Engineer: The target is ornithine carbamoyltransferase, the enzyme that makes citrulline from ornithine and carbamoyl phosphate. The site is a mostly helical surface with hydrophobic and charged side chains.

Target sequence: MPITNHQLPKLKVVFLGEGNNVANSWILGAGILGLNLTICAPQGYEPDKKIYQEGKKIAQKTGAKITVSDNPQEAVKNADILYTDVWVSMSDEKKVDLEERRKIFQPYQLNTQLLNKAKPNCKVMHCLPAHRGEEITDEVMDGPNSIVFDQAENRLHLQKALLVQLLE

Starting minibinder sequence: SADDRVIELVRDFVLAVVEAAENGETEEDRDRIEEMYRDIERAAREAGRELLIEFAKNFAEQNLQ

In silico complex, binder last:
């Protein structure tokens, strides 16, 4: 079934974490598909300017709304999808102060308190592997809103999972 | 416009990839998707939208065998 802007509800997607390559994929994909996306990142950890500007330029043509926020409590309100990723990639583990990084990102943890501010049927997604107790809690990861394990096992992709969800 | 053309090509590509992944990718799907990707490469380079080439490549690699 083809997807058009007329057939898509204005889904609200919130990405919690660093504006990394996963966030970049969301920005461009949301722009192309006409979705409402918020990248919710701490100050200093925002997405790449070129990617963000490209996404906003595409969004002007497709009707998408793409924003950046540093306020997770407000950003997650009424979200249809909450997506998160590791706070420190394996390649960065020796380059950063892990304790300081945890302090900076702790307010962005996808936990029950944040999830409760989203829509009741909000879907929780992660591109695995996850660091349980860091970016996402066990309660949320294993909870009823999580579709982390229901996606294609080794091919979990934000755009594919989103399109399947919209069509169903 | 050139920009509108690129955006449309990428949308069509995304939809074709999703359909192939859901229904089981055939050799015809692979050939069609590869041709669509080359169309994106040409159009995006002409429009100065090279970031969309990388997006399309990653999307296909992440969703297809």
């Amino acid at each position: 079934m083809p997807i058009t802007n007329h057939q898509l509800p204005k889904l609200k997607v919130v990405f919690l974490g660093e504006g990394n390559n996963v966030a970049n994929s969301w920005i461009l994909g949301a722009g192309i598909l006409g979705l409402n996306l918020t990248i919710c990142a701490p100050q200093g950890y925002e997405p790449d300017k070129k990617i963000y500007q490209e996404g906003k330029k595409i969004a002007q043509k497709t009707g998408a709304k793409i924003t950046v926020s540093d306020n997770p409590q407000e950003a997650v309100k009424n979200a249809d999808i909450l997506y998160t990723d590791v706070w420190v990639s394996m390649s960065d583990e020796k380059k950063v102060d892990l304790e300081e990084r945890r302090k900076i990102f702790q307010p962005y943890q996808l936990n029950t308190q944040l999830l409760n501010k989203a829509k009741p049927n909000c879907k929780v997604m992660h591109c695995l592997p996850a660091h349980r107790g860091e970016e996402i809690t066990d309660e949320v990861m294993d909870g009823p809103n999580s579709i982390v394990f229901d996606q294609a096992e080794n091919r979990l992709h934000l755009q594919k999972a989103l399109l399947v969800q919209l069509l169903e | 416009s050139a920009d509108d053309r690129v955006i449309e090509l990428v949308r069509d590509f995304v939809l074709a990839v999703v359909e192939a992944a859901e229904n089981g990718e055939t050799e015809e799907d692979r050939d069609r998707i590869e041709e669509m990707y080359r169309d994106i490469e040409r159009a995006a380079r002409e429009a100065g939208r090279e970031l969309l080439i990388e997006f399309a490549k990653n999307f296909a690699e992440q969703n297809l065998q």

How do they meet?

Analyst: The binder's first and third helices lie against target residues including Leu28, Ile32, Ile58 and Leu163, with salt bridges to the target's Glu54 and Lys61. All structures and effects here are computed predictions, untested by experiment.

Engineer: What does binder Leu15 to Phe do?

Analyst: Leu15, in the first helix, touches target Ile3. Predicted affinity rises, and this variant becomes the working design. The ring rests against target Leu8 and Leu33 instead, probably filling that hydrophobic patch better, and binder Arg11 gains a hydrogen bond to the backbone of target Ile32.

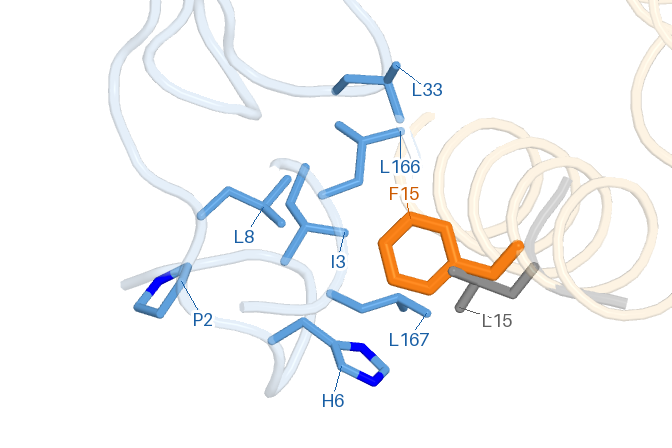
Leu15 to Phe, with the old side chain gray, the new one orange, and target residues including Ile3, Leu8 and Leu33 blue. These views use one predicted model apiece and draw its polar contacts as dashes; a bond that most other predictions lack is treated as absent in the text.

Engineer: And Ser1 to Asp, at the binder's N-terminus?

Analyst: The serine has no lasting contact with the target. The substitution raises predicted affinity and joins Phe15 in the working design. Asp1 forms a salt bridge with target Lys61, which likely outweighs the packing that binder Asp4 loses against that lysine.

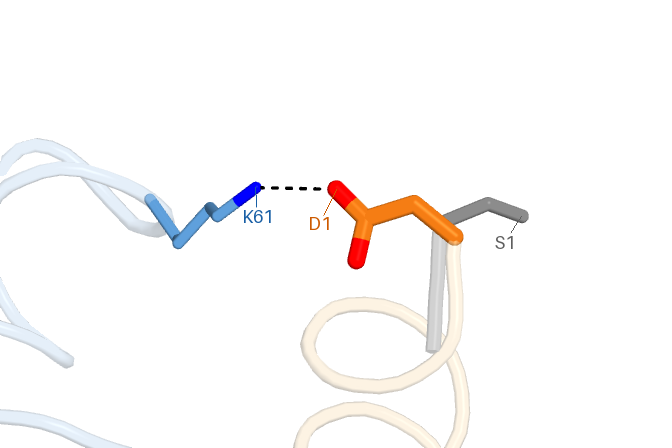
Ser1 to Asp beside target Lys61.

Engineer: What about Phe55 to Val, in the binder's third helix?

Analyst: Phe55 lies over target Leu28 and Gly29. Predicted affinity falls sharply, and the binder cannot be placed reliably. Glycine leaves room on a helix surface, and valine is presumably too short to fill it.

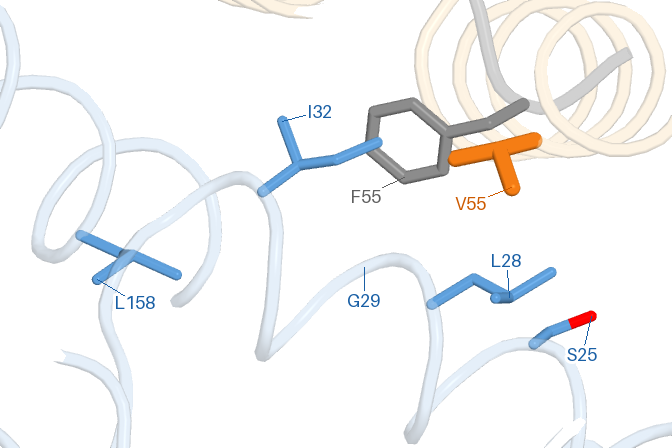
Phe55 to Val with target Ser25, Leu28 and Gly29.

Engineer: In the same helix, Leu52 to Thr?

Analyst: Leu52 sits against target Ile32 and Ile58. There is a large fall in predicted affinity, with no dependable binding arrangement. A smaller, more polar side chain probably covers those isoleucines poorly.

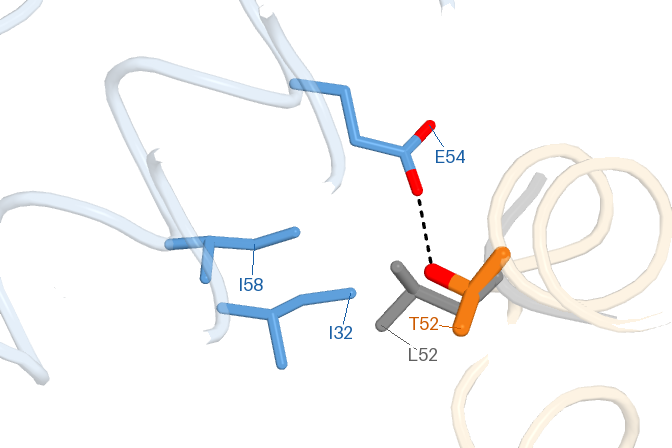
Leu52 to Thr with target Ile32, Glu54 and Ile58.

Engineer: How does binder Ile7 to Tyr fare?

Analyst: From the first helix, Ile7 touches target Ile32, Ile58 and Lys61. Predicted affinity is about the same, so isoleucine stays. Tyrosine keeps those partners, suggesting that either side chain can cover this surface.

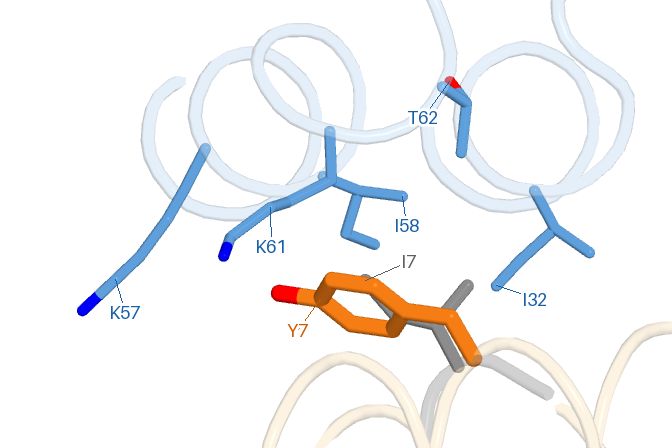
Ile7 to Tyr with target Ile32, Ile58 and Lys61.

Engineer: And binder Arg11 to Phe, one turn along?

Analyst: Arg11 leans on target Thr4 and Ile32 and hydrogen-bonds to the Ile32 backbone. Predicted affinity drops steeply, and the binder's placement becomes uncertain. Phenylalanine cannot donate that hydrogen bond, which may be part of the cost.

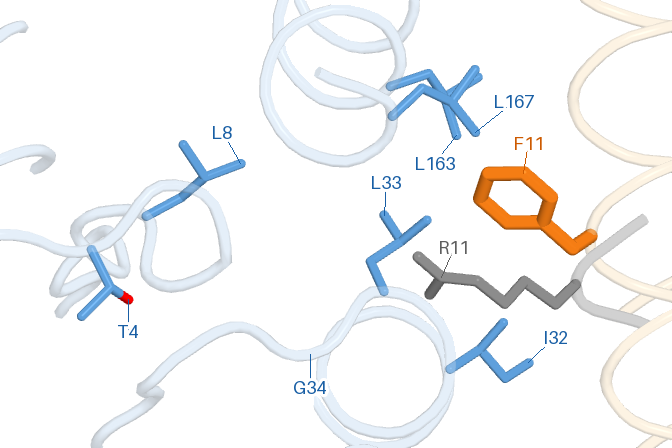
Arg11 to Phe with target Thr4, Ile32 and Leu33.

Engineer: What happens with binder Leu51 to Phe?

Analyst: This third-helix leucine meets target Lys50, Ile51 and Glu54. Predicted affinity falls, so Leu51 remains. The ring touches the same residues, leaving the loss unexplained by contacts, though its shape may fit less well.

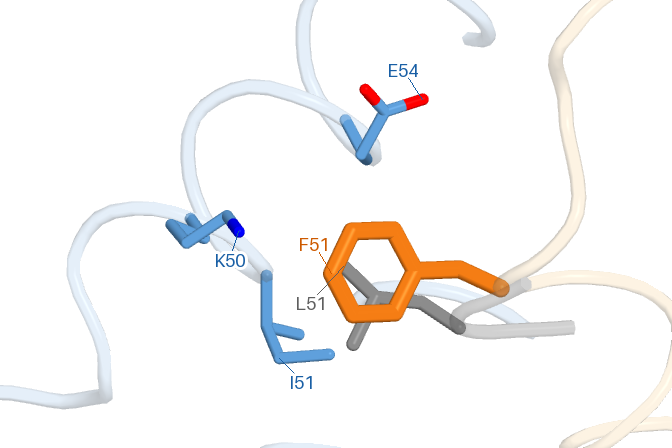
Leu51 to Phe with target Lys50, Ile51 and Glu54.

Engineer: Back in the binder's first helix, Val10 to Ile?

Analyst: Val10 touches target Ile32. The variant has lower predicted affinity and is set aside. Ile10 still meets that residue, but binder Ile7 and Leu52 lose touch with it while Phe55 gains contact. The extra methylene may disturb the packing they share.

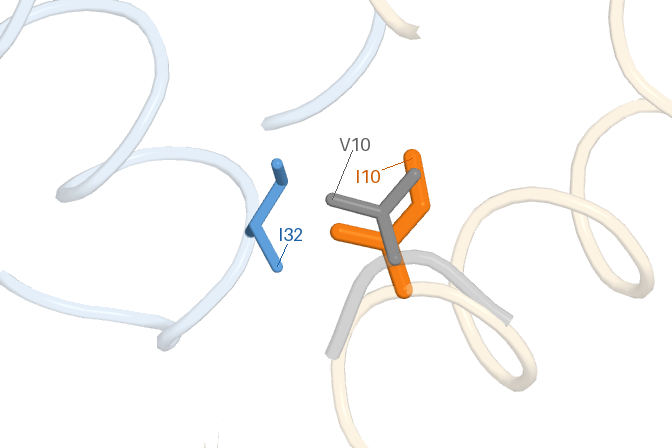
Val10 to Ile beside target Ile32.

Engineer: What about binder Phe55 to Tyr?

Analyst: The original ring covers target Leu28 and Gly29. Predicted affinity holds roughly level, and Phe55 stays. Tyrosine covers the same pair, which, given the valine result, suggests that a large aromatic surface is what matters.

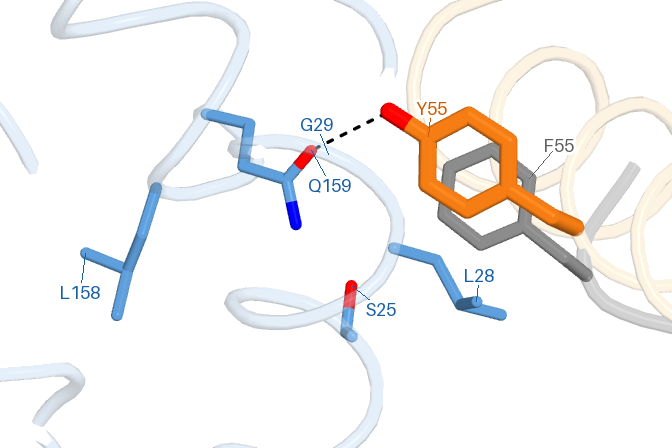
Phe55 to Tyr with target Ser25, Leu28 and Gly29.

Engineer: And Val14 to Ile, in the binder's first helix?

Analyst: Val14 only grazes target Leu33. Predicted affinity rises, so the working design now carries Ile14 with Asp1 and Phe15. Isoleucine reaches both Ile32 and Leu33 on the target, apparently closing a small hydrophobic gap.

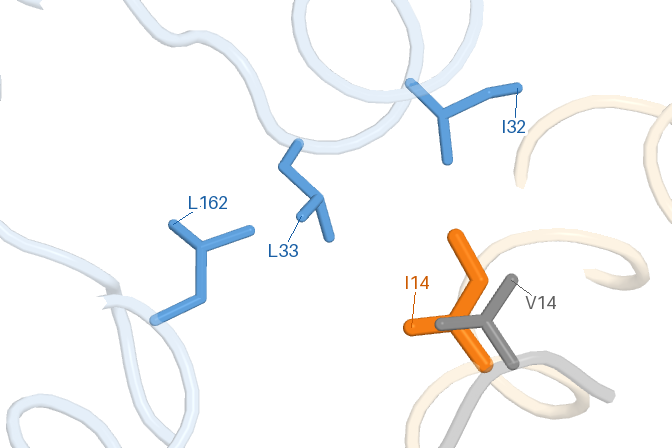
Val14 to Ile with target Ile32, Leu33 and Leu162.

Engineer: Farther along that helix, Glu22 to His?

Analyst: Glu22 just brushes target Lys160 and Leu163. Predicted affinity hardly moves, and glutamate stays. Histidine finds no stable partner, and there was probably little contact to lose.

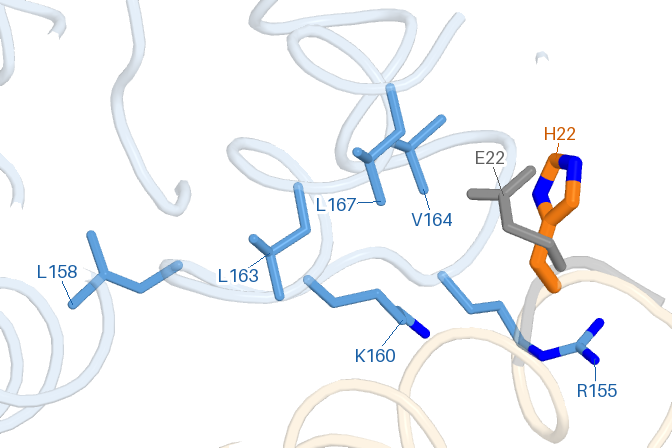
Glu22 to His with target Lys160, Leu163 and Val164.

Engineer: Binder Glu22 to Asp?

Analyst: Compared with glutamate and its faint touch on target Lys160 and Leu163, aspartate leaves predicted affinity essentially unchanged and is not kept. The shorter acid only skims target Leu156, while binder Phe15 loses contact with target Leu33.

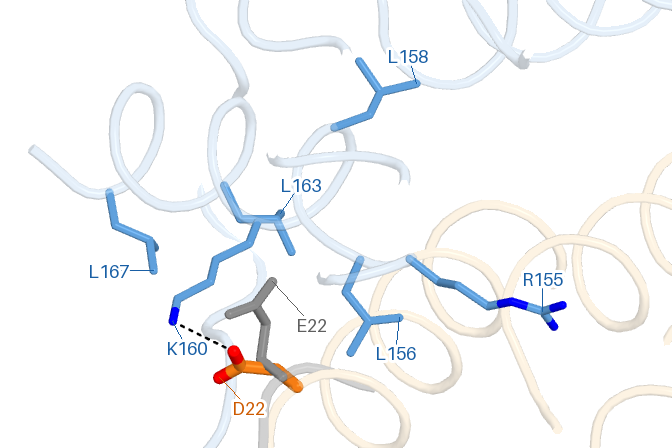
Glu22 to Asp with target Leu156, Lys160 and Leu163.

Engineer: What about binder Glu22 to Leu?

Analyst: That replaces the same marginally engaged glutamate with a hydrophobic residue. Predicted affinity stays about level, so the working design stands. Leucine settles against target Leu163, but the contact seems too peripheral to help.

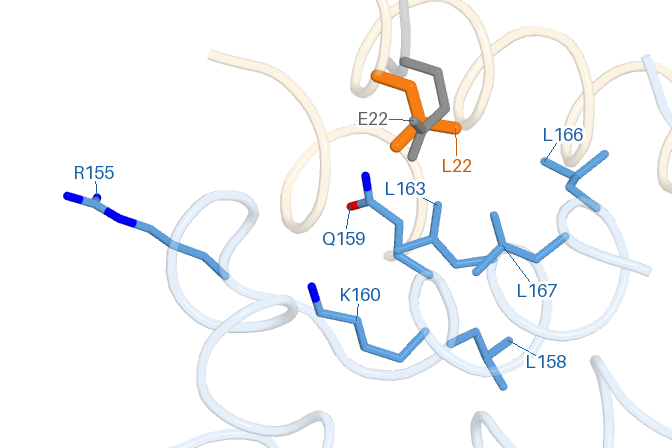
Glu22 to Leu with target Lys160 and Leu163.

Engineer: And binder Glu22 to Tyr?

Analyst: Again, only light contacts with target Lys160 and Leu163 are at stake. Predicted affinity shows no real change, and Glu22 remains. Tyrosine reaches target Val164, yet neither size nor charge appears to count for much here.

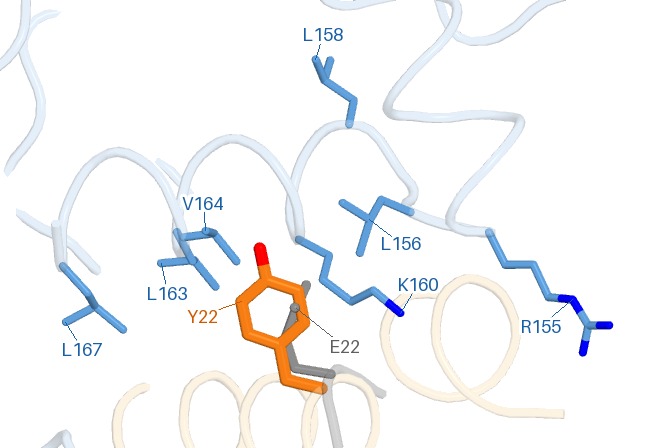
Glu22 to Tyr with target Lys160, Leu163 and Val164.

Engineer: What does binder Leu52 to Arg do?

Analyst: It removes the leucine that spans target Ile32 and Ile58. Predicted affinity falls a long way, and no trustworthy complex emerges, so Leu52 stays. As with threonine, the likely problem is polar chemistry against a hydrophobic patch, now with a charge to bury.

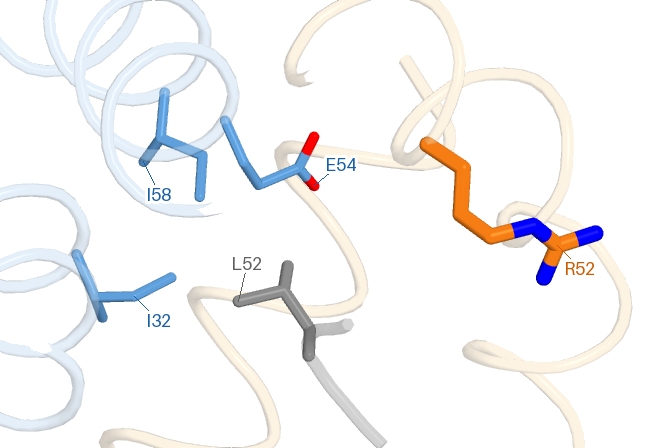
Leu52 to Arg, overlaid on the working design's pose, with target Ile32, Glu54 and Ile58.

Engineer: How about binder Ala21 to Lys?

Analyst: This first-helix alanine touches target Lys160 in the starting design but has no consistent contact in the working design. Predicted affinity is little changed, and alanine is retained. Lysine also finds no steady partner, which probably explains the indifference.

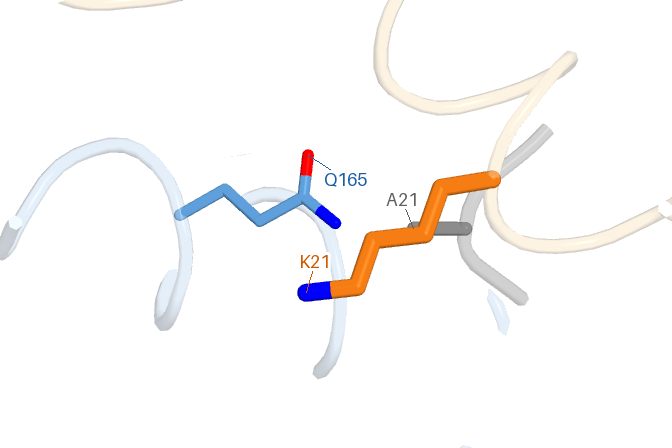
Ala21 to Lys with target Gln165.

Engineer: And binder Val18 to Ile?

Analyst: Val18, also in the first helix, rests on target Leu163. Predicted affinity remains much the same, so valine stays. Isoleucine keeps that contact and adds target Gln159, with no evident benefit.

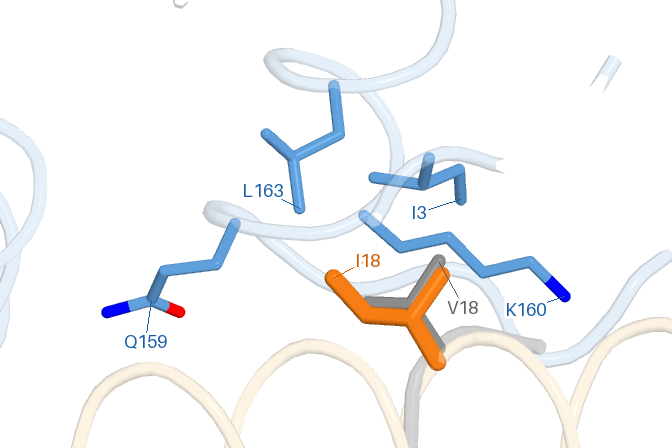
Val18 to Ile with target Gln159 and Leu163.

Engineer: Which design comes out best overall?

Analyst: The one combining Ser1 to Asp, Val14 to Ile and Leu15 to Phe. Its predicted affinity is far above the starting design's, and its interface is modelled with confidence.

Final sequence: DADDRVIELVRDFIFAVVEAAENGETEEDRDRIEEMYRDIERAAREAGRELLIEFAKNFAEQNLQ

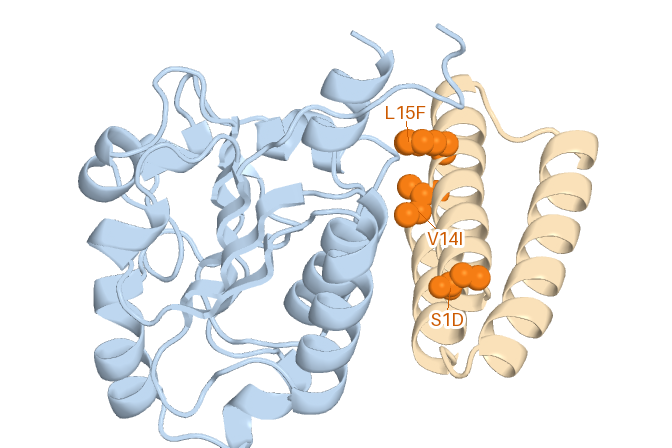
The final complex, with the target pale blue, the binder pale orange, and the substituted Asp1, Ile14 and Phe15 side chains as orange spheres.

Engineer: So what does this target want from a binder?

Analyst: The predictions favor closely fitted hydrophobic cover over target Ile32, Leu33 and Ile58, supplied by binder Ile7, Val10, Ile14, Phe15 and Leu52. They also favor an aromatic ring, Phe or Tyr, at binder position 55, over target Leu28 and Gly29.

Around that core, they favor binder Arg11, whose backbone hydrogen-bond partner is target His6 in the final model, and acidic residues near target Lys61, where binder Asp1 and Asp4 form salt bridges. Binder Arg49 pairs with target Glu54, though no variant probes its contribution.

On the binder, the predictions argue most strongly against polar or charged residues at 52, a small residue at 55, and phenylalanine at 11. Extra bulk depends on location: it raises predicted affinity at 14 and 15, lowers it at 10 and 51, and does little at 7 and 18. Positions 21 and 22 tolerate the substitutions tried but offer no predicted gain.